Antibody Fv design against the addiction module toxin RelE

The target is the addiction module toxin RelE from the Patescibacteria group: MKLKIHYHRSNSGRNVISDYINLLDKKIQYEIYSFLKRFENDFHFRQYPHCKKITKDVFEIRIKIKDSYRILYGFIYNGAVVFLHIFKKKTNKIPKKDLKLAINRLKSYEQ

The starting Fv, with VH and VL each numbered sequentially, is: VH: QVQLQESGPGLVAPSQSLSITCTVSGFSLTIYYVNWVRQPPGKGLEWLGMISNSGSTYYNSALKSRLSISKDNSKSQVFLKMNSLHTDDTARYYCARAALGFGFYWGQGTTLTVSS VL: DIVLTQSPASLSASVGETVTITCRASGNINGYLAWYQQKQGKSPQLLVYSAYNLEDGVPSRFSGSGSGTQYSLKINSLQPEDFGSYYCQHPNDNLVTFGGGTKLEIK

The two are predicted to dock like this:
Amino acid sequence: MKLKIHYHRSNSGRNVISDYINLLDKKIQYEIYSFLKRFENDFHFRQYPHCKKITKDVFEIRIKIKDSYRILYGFIYNGAVVFLHIFKKKTNKIPKKDLKLAINRLKSYEQ
Amino acid sequence: QVQLQESGPGLVAPSQSLSITCTVSGFSLTIYYVNWVRQPPGKGLEWLGMISNSGSTYYNSALKSRLSISKDNSKSQVFLKMNSLHTDDTARYYCARAALGFGFYWGQGTTLTVSS
Amino acid sequence: DIVLTQSPASLSASVGETVTITCRASGNINGYLAWYQQKQGKSPQLLVYSAYNLEDGVPSRFSGSGSGTQYSLKINSLQPEDFGSYYCQHPNDNLVTFGGGTKLEIK
């Protein structure tokens, strides 16, 4: 049941998810990484209310600690999970720029 | 625990057909894809094709006209058939489960010799 | 279709040396690449997935790196059990591609 996850990387090879998380306070880093470990190991954390479909192809992981964080993810190659983008949610809607970035990153796996 | 075991004829004459059975345990064919890969003696790995959890098949385009992959989910078996054998088809034949996302878990392989 | 070009085709090295094997993809594969080790007479075994991540039980002297179309497998301080053949692999929805392999031999 443990899920292997592909993390999207920038053109320079940097992990776009961990780069963001590692700039946060250490307690928040620990809480986010702990939540992601549950996502890998427990199917319950891959369902509503922890996850939500945003578009046909893009989904969100909801992480509420002190602030509200979102990871946008999709599926590539035979059902592999790819983490595309992480951001701090400040409004009720996902900002268009964050969603567009995730969509464009997901399209980069199309061959 | 995940296991795959190939079973085939060992020796076949040229122009005949090959049938190899992959018997699997520790996972469901209704969830996982299974791939076929061969390796001629002293050579590299050549992907032959795969069958999806839903039964869709995909083949190496160079070999597609000679290959057929099928499965029986209830028997936990995947089948490779190859027609019109040449001596160049002499190889070790593997079946392998694709992990969700990444990586193959391989059987031990079975050797096919194509010789008159 | 993605083609993987692996180099060198063969490599001789001594125990304790550090070696690097490369895999070049014909197009951007975004780190979606695996490395396998195959010892003589055995099935391939997964070493690295997602270009960077060691499979459980693989020694830390192995590491993967690269981005875009260029990827490498590095083996620090070679051990006797590391000799054999190495393959890179890129799977997608309807095609699986292997590199041509690198045979690592004892000098």
């Amino acid at each position: 049941m443990k899920l292997k996850i592909h993390y999207h990387r920038s053109n320079s090879g940097r992990n776009v998810i961990s780069d963001y998380i590692n700039l946060l306070d250490k307690k928040i880093q620990y809480e986010i990484y702990s939540f992601l470990k549950r996502f890998e190991n427990d199917f319950h954390f891959r369902q509503y209310p922890h996850c939500k479909k945003i578009t046909k192809d893009v989904f969100e992981i909801r992480i509420k600690i002190k602030d509200s964080y979102r990871i946008l993810y999709g599926f590539i190659y035979n059902g592999a999970v790819v983490f595309l983008h992480i951001f701090k949610k400040k409004t009720n809607k996902i900002p268009k720029k964050d969603l567009k970035l995730a969509i464009n990153r997901l399209k980069s796996y199309e061959q | 625990q995940v296991q795959l075991q190939e079973s085939g004829p060992g020796l076949v004459a040229p122009s005949q057909s090959l049938s190899i059975t992959c018997t699997v345990s520790g996972f469901s064919l209704t969830i996982y894809y299974v791939n076929w890969v061969r390796q001629p003696p002293g050579k590299g790995l050549e992907w032959l094709g795969m069958i999806s959890n839903s039964g869709s098949t995909y083949y190496n385009s160079a070999l597609k006209s000679r290959l057929s992959i099928s499965k029986d989910n209830s028997k936990s078996q995947v089948f490779l058939k190859m027609n019109s054998l040449h001596t160049d088809d002499t190889a070790r034949y593997y079946c392998a489960r694709a992990a969700l996302g990444f990586g193959f878990y391989w059987g031990q392989g079975t050797t096919l010799t194509v010789s008159s | 279709d993605i083609v993987l070009t692996q180099s060198p085709a063969s490599l001789s090295a001594s125990v304790g040396e550090t070696v690097t094997i490369t895999c070049r993809a014909s197009g951007n594969i975004n780190g979606y690449l695996a490395w396998y080790q195959q010892k003589q007479g055995k099935s391939p075994q997964l070493l690295v997935y997602s270009a960077y991540n060691l499979e459980d039980g693989v020694p830390s002297r192995f590491s993967g790196s690269g981005s875009g179309t260029q990827y490498s497998l590095k083996i620090n301080s070679l051990q006797p059990e590391d000799f054999g053949s190495y393959y890179c692999q890129h799977p997608n929805d309807n095609l699986v591609t292997f590199g041509g392999g690198t045979k690592l031999e004892i000098k």

All structures and binding effects described here are predicted by computation, and none has been measured in a laboratory.

Trial 1 makes the edits VL Pro91Arg and VL Asp93Phe in the starting design, the initial reference. Pro91 only grazes target Tyr77, while Asp93 rests against it and hydrogen bonds to the backbone of target Tyr77 and Asn78. Predicted affinity is much lower, and both edits are dropped. No reliable binding pose emerges. A phenylalanine side chain cannot make those hydrogen bonds, and removing proline may loosen CDR-L3, so either edit could be responsible.

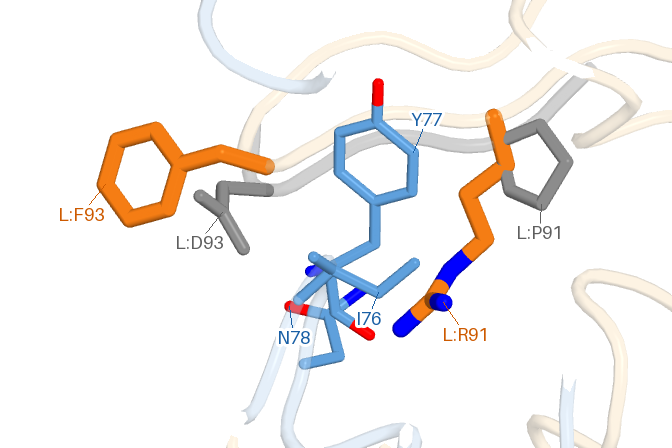
VL Asp93Phe and Pro91Arg are overlaid on the reference pose near target Ile76, Tyr77 and Asn78, with old side chains gray, new ones orange and target residues blue. Here and below, any dashes link polar atoms that lie close in one sampled model; only those that persist from model to model count as bonds in the text.

Trial 2 pairs VL Asn30Glu with VL Asp93Asn. Asn30 lies against target Tyr109, hydrogen bonds to the backbone of target Ser108, and uses its own backbone to bond to target His6. Asp93 holds target Tyr77 and Asn78. The pair is computed to be strongly unfavorable, and the reference stands. The variant's placement is uncertain, but glutamate may be a poor substitute for the shorter amide, since it cannot donate a side-chain hydrogen bond.

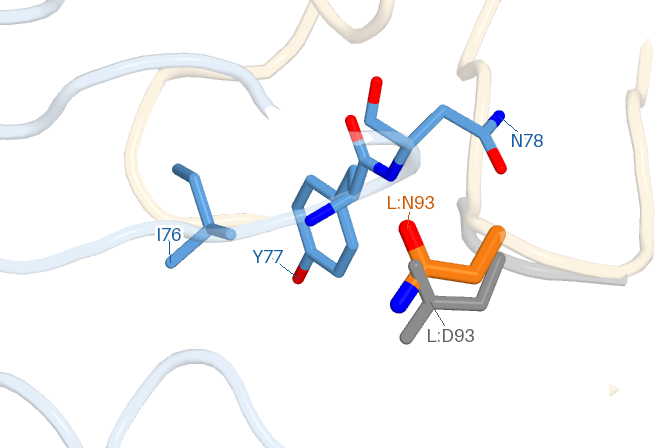
VL Asp93Asn is overlaid on the reference pose beside target Ile76, Tyr77 and Asn78.

Trial 3 introduces VH Tyr105Ser and VL Gly31Ser. Tyr105 in CDR-H3 has only marginal contact with target Lys4, as does Gly31 in CDR-L1 with target His6. The variant is expected to be a much stronger binder and becomes the reference, carrying both edits forward. Ser105 makes no lasting target contact, and Ser31 just brushes target His6 and Arg9. Elsewhere, VL Ser67 gains a hydrogen bond to the backbone of target Asn11, while VL Asp93 loses its bond to target Tyr77. The benefit may be indirect, through a shift in how the loops sit, and cannot be assigned to either serine alone.

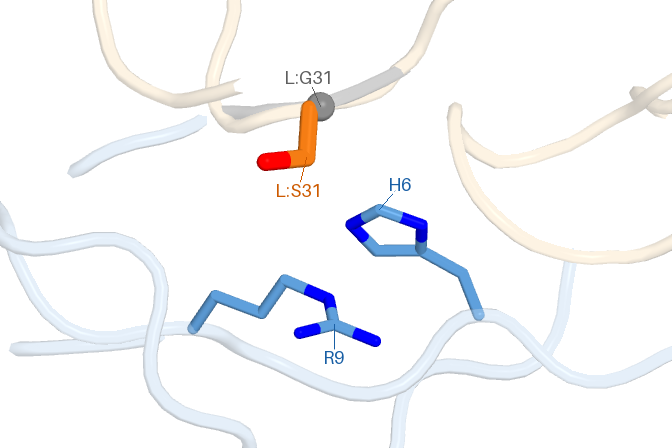
VL Gly31Ser is shown with target His6 and Arg9.

Trial 4 combines VH Leu100Phe and VL Glu55Met. Leu100 skims target Asn78, Gly79 and Ala80, and Glu55 forms a salt bridge with target Lys4. The predicted effect is strongly negative, so neither edit is kept. There is no dependable pose to inspect, but methionine cannot preserve the charge pair, and a rigid ring may fit poorly against the target's turn at Asn78 and Gly79.

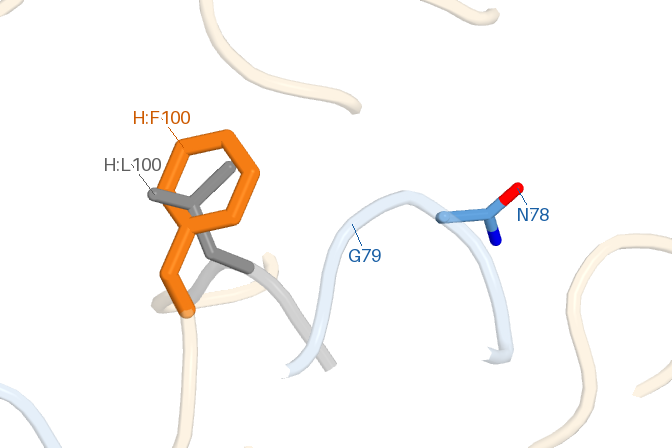
VH Leu100Phe is placed on the reference pose next to target Asn78 and Gly79.

Trial 5 changes neighbors in CDR-H3 with VH Gly101Glu and VH Phe102Tyr. Gly101 lightly contacts target Tyr77, Asn78 and Ala80, and Phe102 leans on target His6. These edits are predicted to be highly deleterious and are discarded. The complex is poorly defined. Glutamate may force bulk and charge into a tight space, and the added tyrosine hydroxyl may lack a partner.

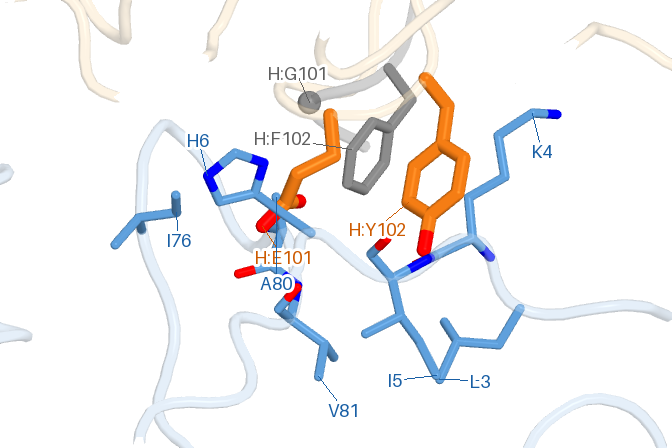
VH Phe102Tyr and Gly101Glu are overlaid on the reference pose near target Lys4, His6, Ile76 and Ala80.

Trial 6 tests VL Asn30Met with VL Tyr52Ser. Asn30 engages target His6, Ser108 and Tyr109, while Tyr52 in CDR-L2 lies against target Arg9. Predicted affinity is far lower, leaving the reference unchanged. No clear binding mode is found. Methionine gives up the amide's hydrogen bonding, and serine offers arginine far less surface than a ring, so both may contribute.

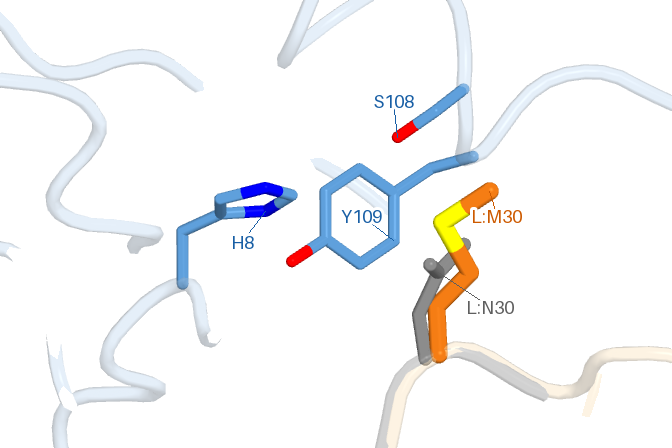
VL Asn30Met is placed on the reference pose among target His8, Ser108 and Tyr109.

Trial 7 joins VH Phe102Tyr to VL Ser31Val. Phe102 sits against target His6, and Ser31 grazes target His6 and Arg9. This design is expected to be a much weaker binder and is set aside. Its pose is unresolved. Phe102Tyr is shared with trial 5, which casts suspicion on the hydroxyl, although a branched valine could also disturb CDR-L1.

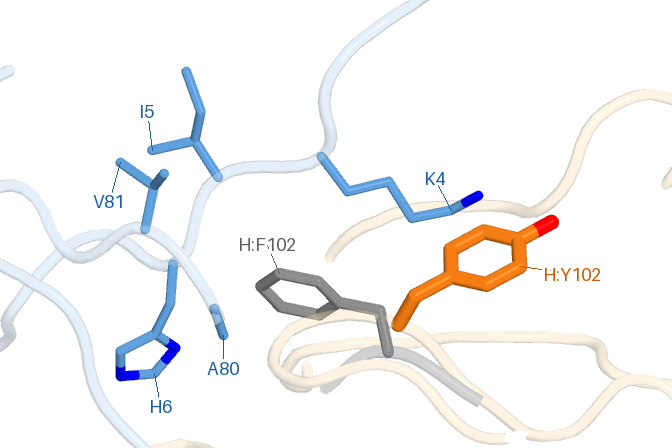
VH Phe102Tyr is overlaid on the reference pose near target Lys4, His6 and Ala80.

Trial 8 makes VL Tyr49Glu and VL Asn92Phe. Tyr49, a framework residue, lies along target Lys4, and Asn92 in CDR-L3 meets target Tyr77. The combination is computed to be very unfavorable and is not retained. Glutamate could in principle pair with the lysine, and phenylalanine could stack with the tyrosine, but no trustworthy structure supports either contact. Lost aromatic surface at VL 49 or crowding at VL 92 may be the cause.

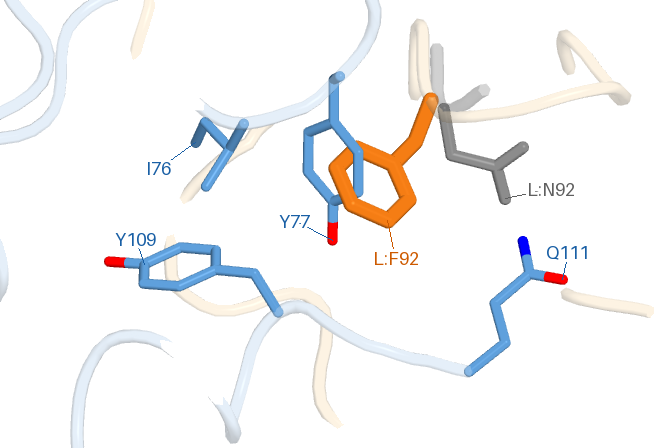
VL Asn92Phe is placed on the reference pose near target Ile76, Tyr77 and Tyr109.

Trial 9 alters CDR-L2 with VL Ser50Asp and VL Asn53Ser. Ser50 nestles against target His6 and hydrogen bonds to it, whereas Asn53 scarcely reaches target Ile5. The predicted effect is large and negative, and the reference stays. The new contacts cannot be established, though a site that suits a small hydroxyl may not accommodate a larger, charged carboxylate.

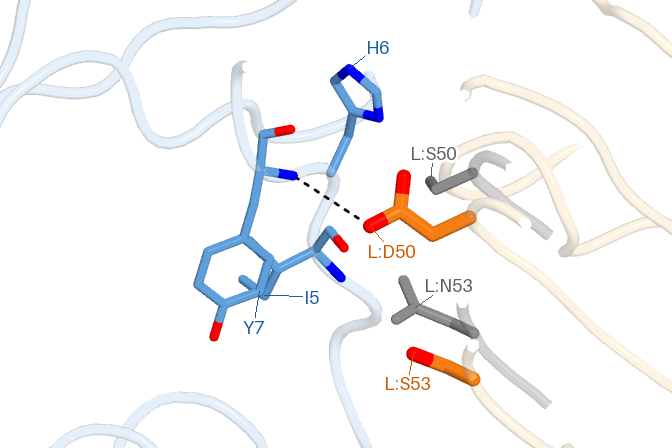
VL Ser50Asp and Asn53Ser are shown with target Ile5, His6 and Tyr7.

Trial 10 combines VH Leu100Ile and VL Tyr49Trp. Leu100 has only glancing contact with target Asn78, Gly79 and Ala80, and Tyr49 lies along target Lys4. Predicted affinity is higher, and both edits enter the reference. Ile100 now packs against target Gly79, and Trp49 keeps the lysine contact, while VL Tyr32 loses its packing with target Ala80. Isoleucine's branching may fit the turn more closely, and the larger indole may cover more of the lysine, but their contributions are not separated.

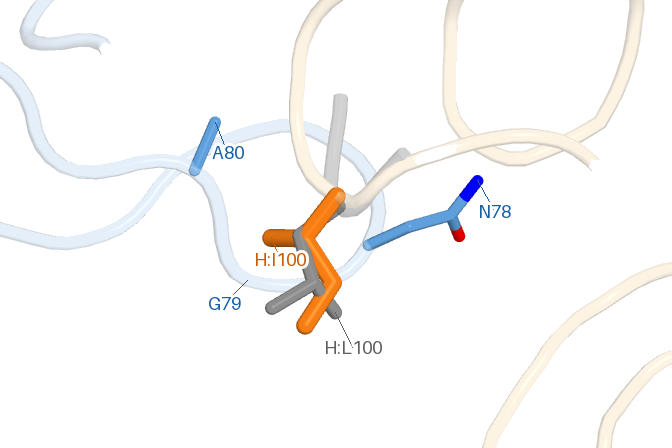
VH Leu100Ile is shown with target Asn78, Gly79 and Ala80.

Trial 11 introduces VL Tyr52Glu and VL Asp93His. Tyr52 rests on target Arg9, and Asp93 contacts target Tyr77 while bonding to the backbone of target Asn78. The pair is predicted to be strongly deleterious and is dropped. Glu52 stays against Arg9 and adds a salt bridge, but His93 retains only the Tyr77 contact. VH Tyr33 loses its packing and hydrogen bond with target Asn78, and VL Ser67 its bond to target Asn11. These losses appear to outweigh the salt bridge, a new backbone bond from VH Gly101 to target Asn78, and renewed contact between VL Tyr32 and target Ala80.

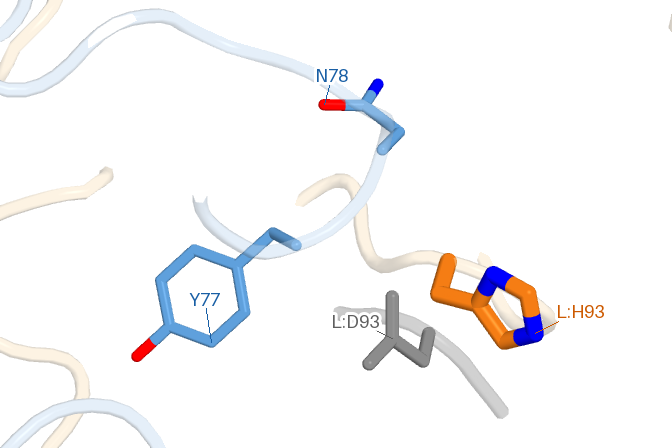
VL Asp93His appears beside target Tyr77 and Asn78.

Trial 12 pairs VL Tyr32Phe with VL Asp93Ile. Tyr32 sits among target His6, Ile76 and Tyr77, and Asp93 engages target Tyr77 and Asn78. The variant is expected to be a far weaker binder, so the reference holds. Phe32 keeps the tyrosine's contacts and adds target Ala80 and Tyr109, and VH Phe102 gains packing along target Lys4, Ile5 and His6. Ile93 still touches Tyr77 but loses the bond to the Asn78 backbone. The extra packing apparently cannot make up for the polar groups removed.

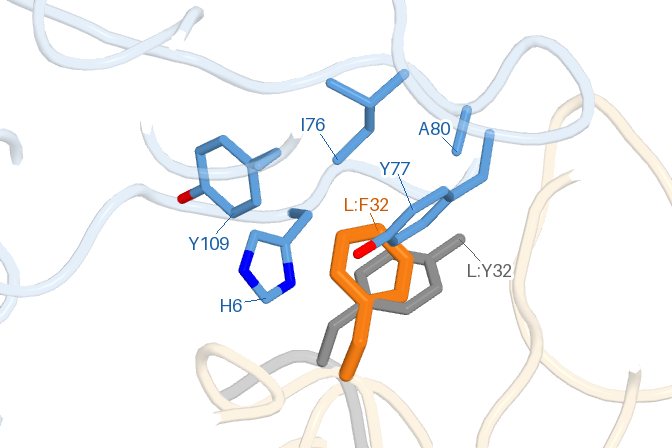
VL Tyr32Phe is shown among target His6, Ile76, Tyr77, Ala80 and Tyr109.

Trial 13 makes VL Ser31Gly and VL Tyr32Ser. Ser31 brushes target His6 and Arg9, while Tyr32 spans target His6, Ile76 and Tyr77. Predicted affinity is much lower, and neither edit is kept. Gly31 grazes only His6, and Ser32 reaches only Tyr77. The hydrogen bonds from VH Tyr33 and VL Ser67 disappear, as does the packing of VL Asp93 on target Tyr77, although VH Phe102 and VL Trp49 gain contacts. Removing a ring that links two target segments is a plausible cause.

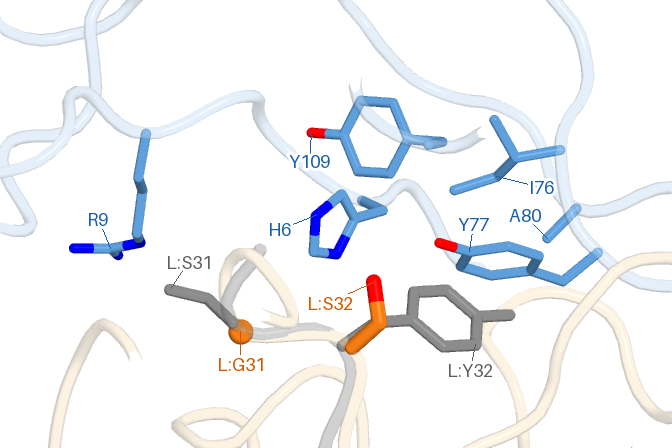
VL Tyr32Ser and Ser31Gly appear with target His6, Arg9, Ile76 and Tyr77.

Trial 14 tests VL Tyr32Phe with VL Tyr52Arg. The first tyrosine contacts target His6, Ile76 and Tyr77, and the second contacts target Arg9. The result is computed to be highly unfavorable, and the reference remains. Phe32 adds target Ala80, and VL Asp93 regains its bond to the target Tyr77 backbone. However, Arg52 puts a positive charge against Arg9, and VL Ser67 loses its bond to target Asn11. Repulsion probably contributes, though the missing hydroxyl at VL 32 may also matter.

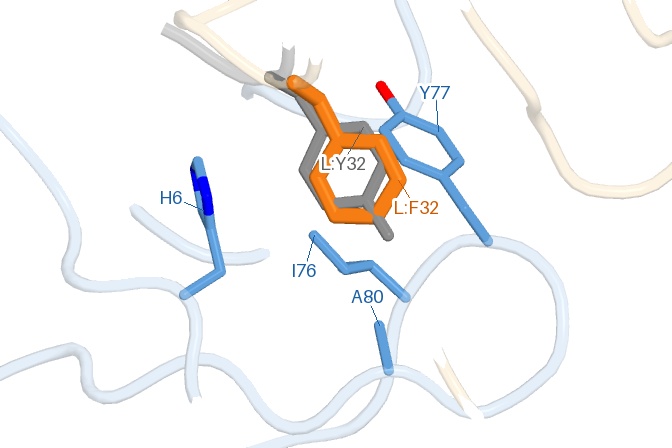
VL Tyr32Phe is shown with target His6, Ile76, Tyr77 and Ala80.

Trial 15 combines VL Tyr52Trp and VL Pro91Arg. Tyr52 lies against target Arg9, and Pro91 only just reaches target Tyr77. The predicted effect is strongly negative, and both edits are discarded. The Fv cannot be placed reliably, as with Pro91Arg in trial 1. This suggests that proline helps shape CDR-L3, although tryptophan could also be too large for its site.

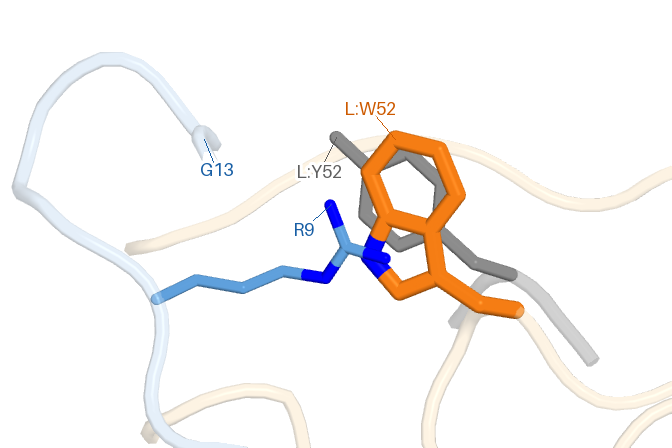
VL Tyr52Trp is overlaid on the reference pose near target Arg9 and Gly13.

Trial 16 introduces VH Tyr33Met and VL Glu55Pro. Tyr33 in CDR-H1 rests on target Asn78 and hydrogen bonds to it, and Glu55 pairs with target Lys4. The edits are predicted to be severely deleterious and are not carried forward. No convincing complex is obtained, perhaps because neither replacement can reproduce the original polar interaction and proline may also distort CDR-L2.

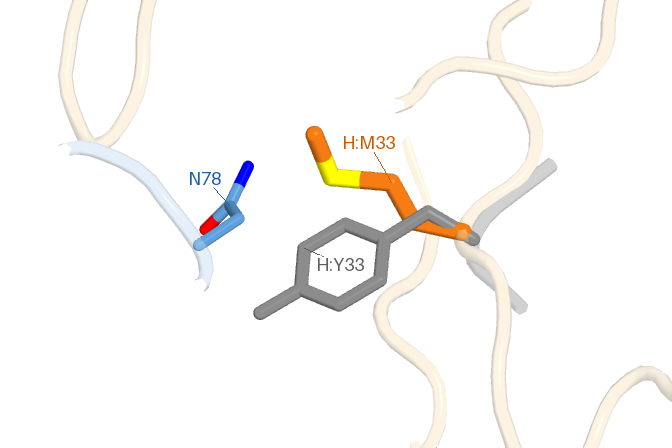
VH Tyr33Met is placed on the reference pose beside target Asn78.

Trial 17 makes VL Ser31Leu and VL Tyr32Phe. Ser31 lightly touches target His6 and Arg9, and Tyr32 meets target His6, Ile76 and Tyr77. Predicted affinity is far lower, and the reference is unchanged. The pose is too uncertain to give contacts. Since Phe32 allows a defined pose in trials 12 and 14, leucine's bulk may be the additional problem here.

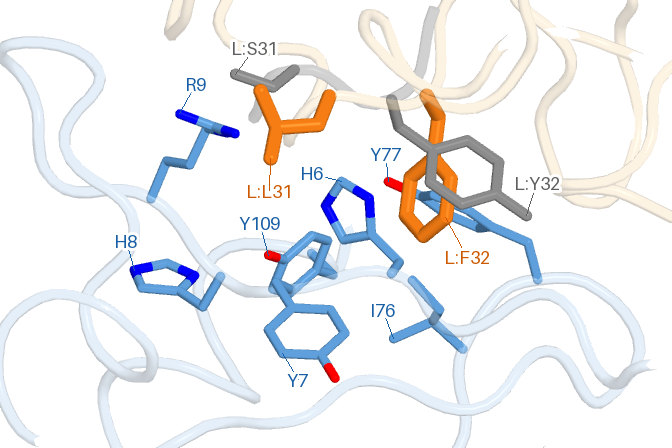
VL Tyr32Phe and Ser31Leu are overlaid on the reference pose near target His6, Arg9, Ile76 and Tyr77.

The best design overall comes from trial 10 and is expected to be a much stronger binder than the starting Fv. It carries VH Leu100Ile, VH Tyr105Ser, VL Gly31Ser and VL Tyr49Trp, and its interface is predicted with confidence.

Its sequence is: VH: QVQLQESGPGLVAPSQSLSITCTVSGFSLTIYYVNWVRQPPGKGLEWLGMISNSGSTYYNSALKSRLSISKDNSKSQVFLKMNSLHTDDTARYYCARAAIGFGFSWGQGTTLTVSS VL: DIVLTQSPASLSASVGETVTITCRASGNINSYLAWYQQKQGKSPQLLVWSAYNLEDGVPSRFSGSGSGTQYSLKINSLQPEDFGSYYCQHPNDNLVTFGGGTKLEIK

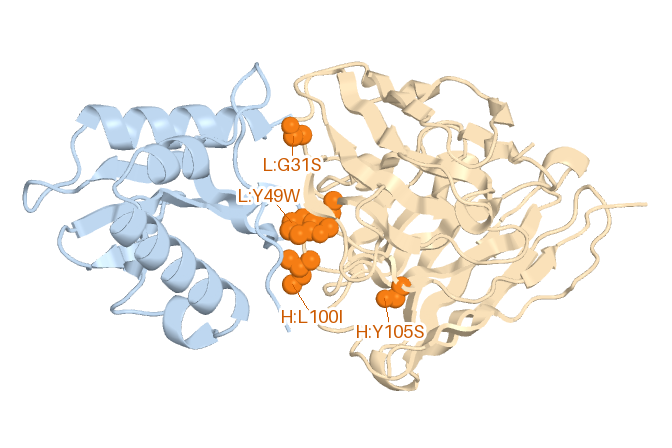
The final complex shows the target in pale blue and the binder in pale orange, with side chains that differ from the start as orange spheres.

On this target, the predictions favor a mix of aromatic packing and specific polar contacts, supplied mostly by VL. Near the target's N-terminus, Lys4 is suited by an aromatic at VL 49 and glutamate at VL 55, His6 by a small hydroxyl at VL 50, and Arg9 by tyrosine at VL 52. VL Ser67 bonds to the target Asn11 backbone, and VL Asn30 links target His6 to the helix bearing Ser108 and Tyr109.

Around target residues 76 to 79, the favored arrangement has VL Tyr32 bridging across from target His6, with VL His90, Asn92 and Asp93 gathered on target Tyr77. VL Asp93 and VH Tyr33 both hydrogen bond to target Asn78, and the branched aliphatic VH Ile100 covers target Gly79. Away from the main contacts, the predictions favor serine at VL 31 and VH 105, along with the original VL Pro91, VH Gly101 and VH Phe102.

The predictions argue against trading hydrogen bonds for hydrophobic surface, placing positive charge beside target Arg9, or adding bulk at VL 31 and VH 101. Every variant that replaces VL Tyr32, Tyr52 or Asp93 has much lower predicted affinity, even when it gains contacts. Because all edits come in pairs, each single-position preference remains an inference, but the overall pattern favors keeping the central contacts and making modest changes around them.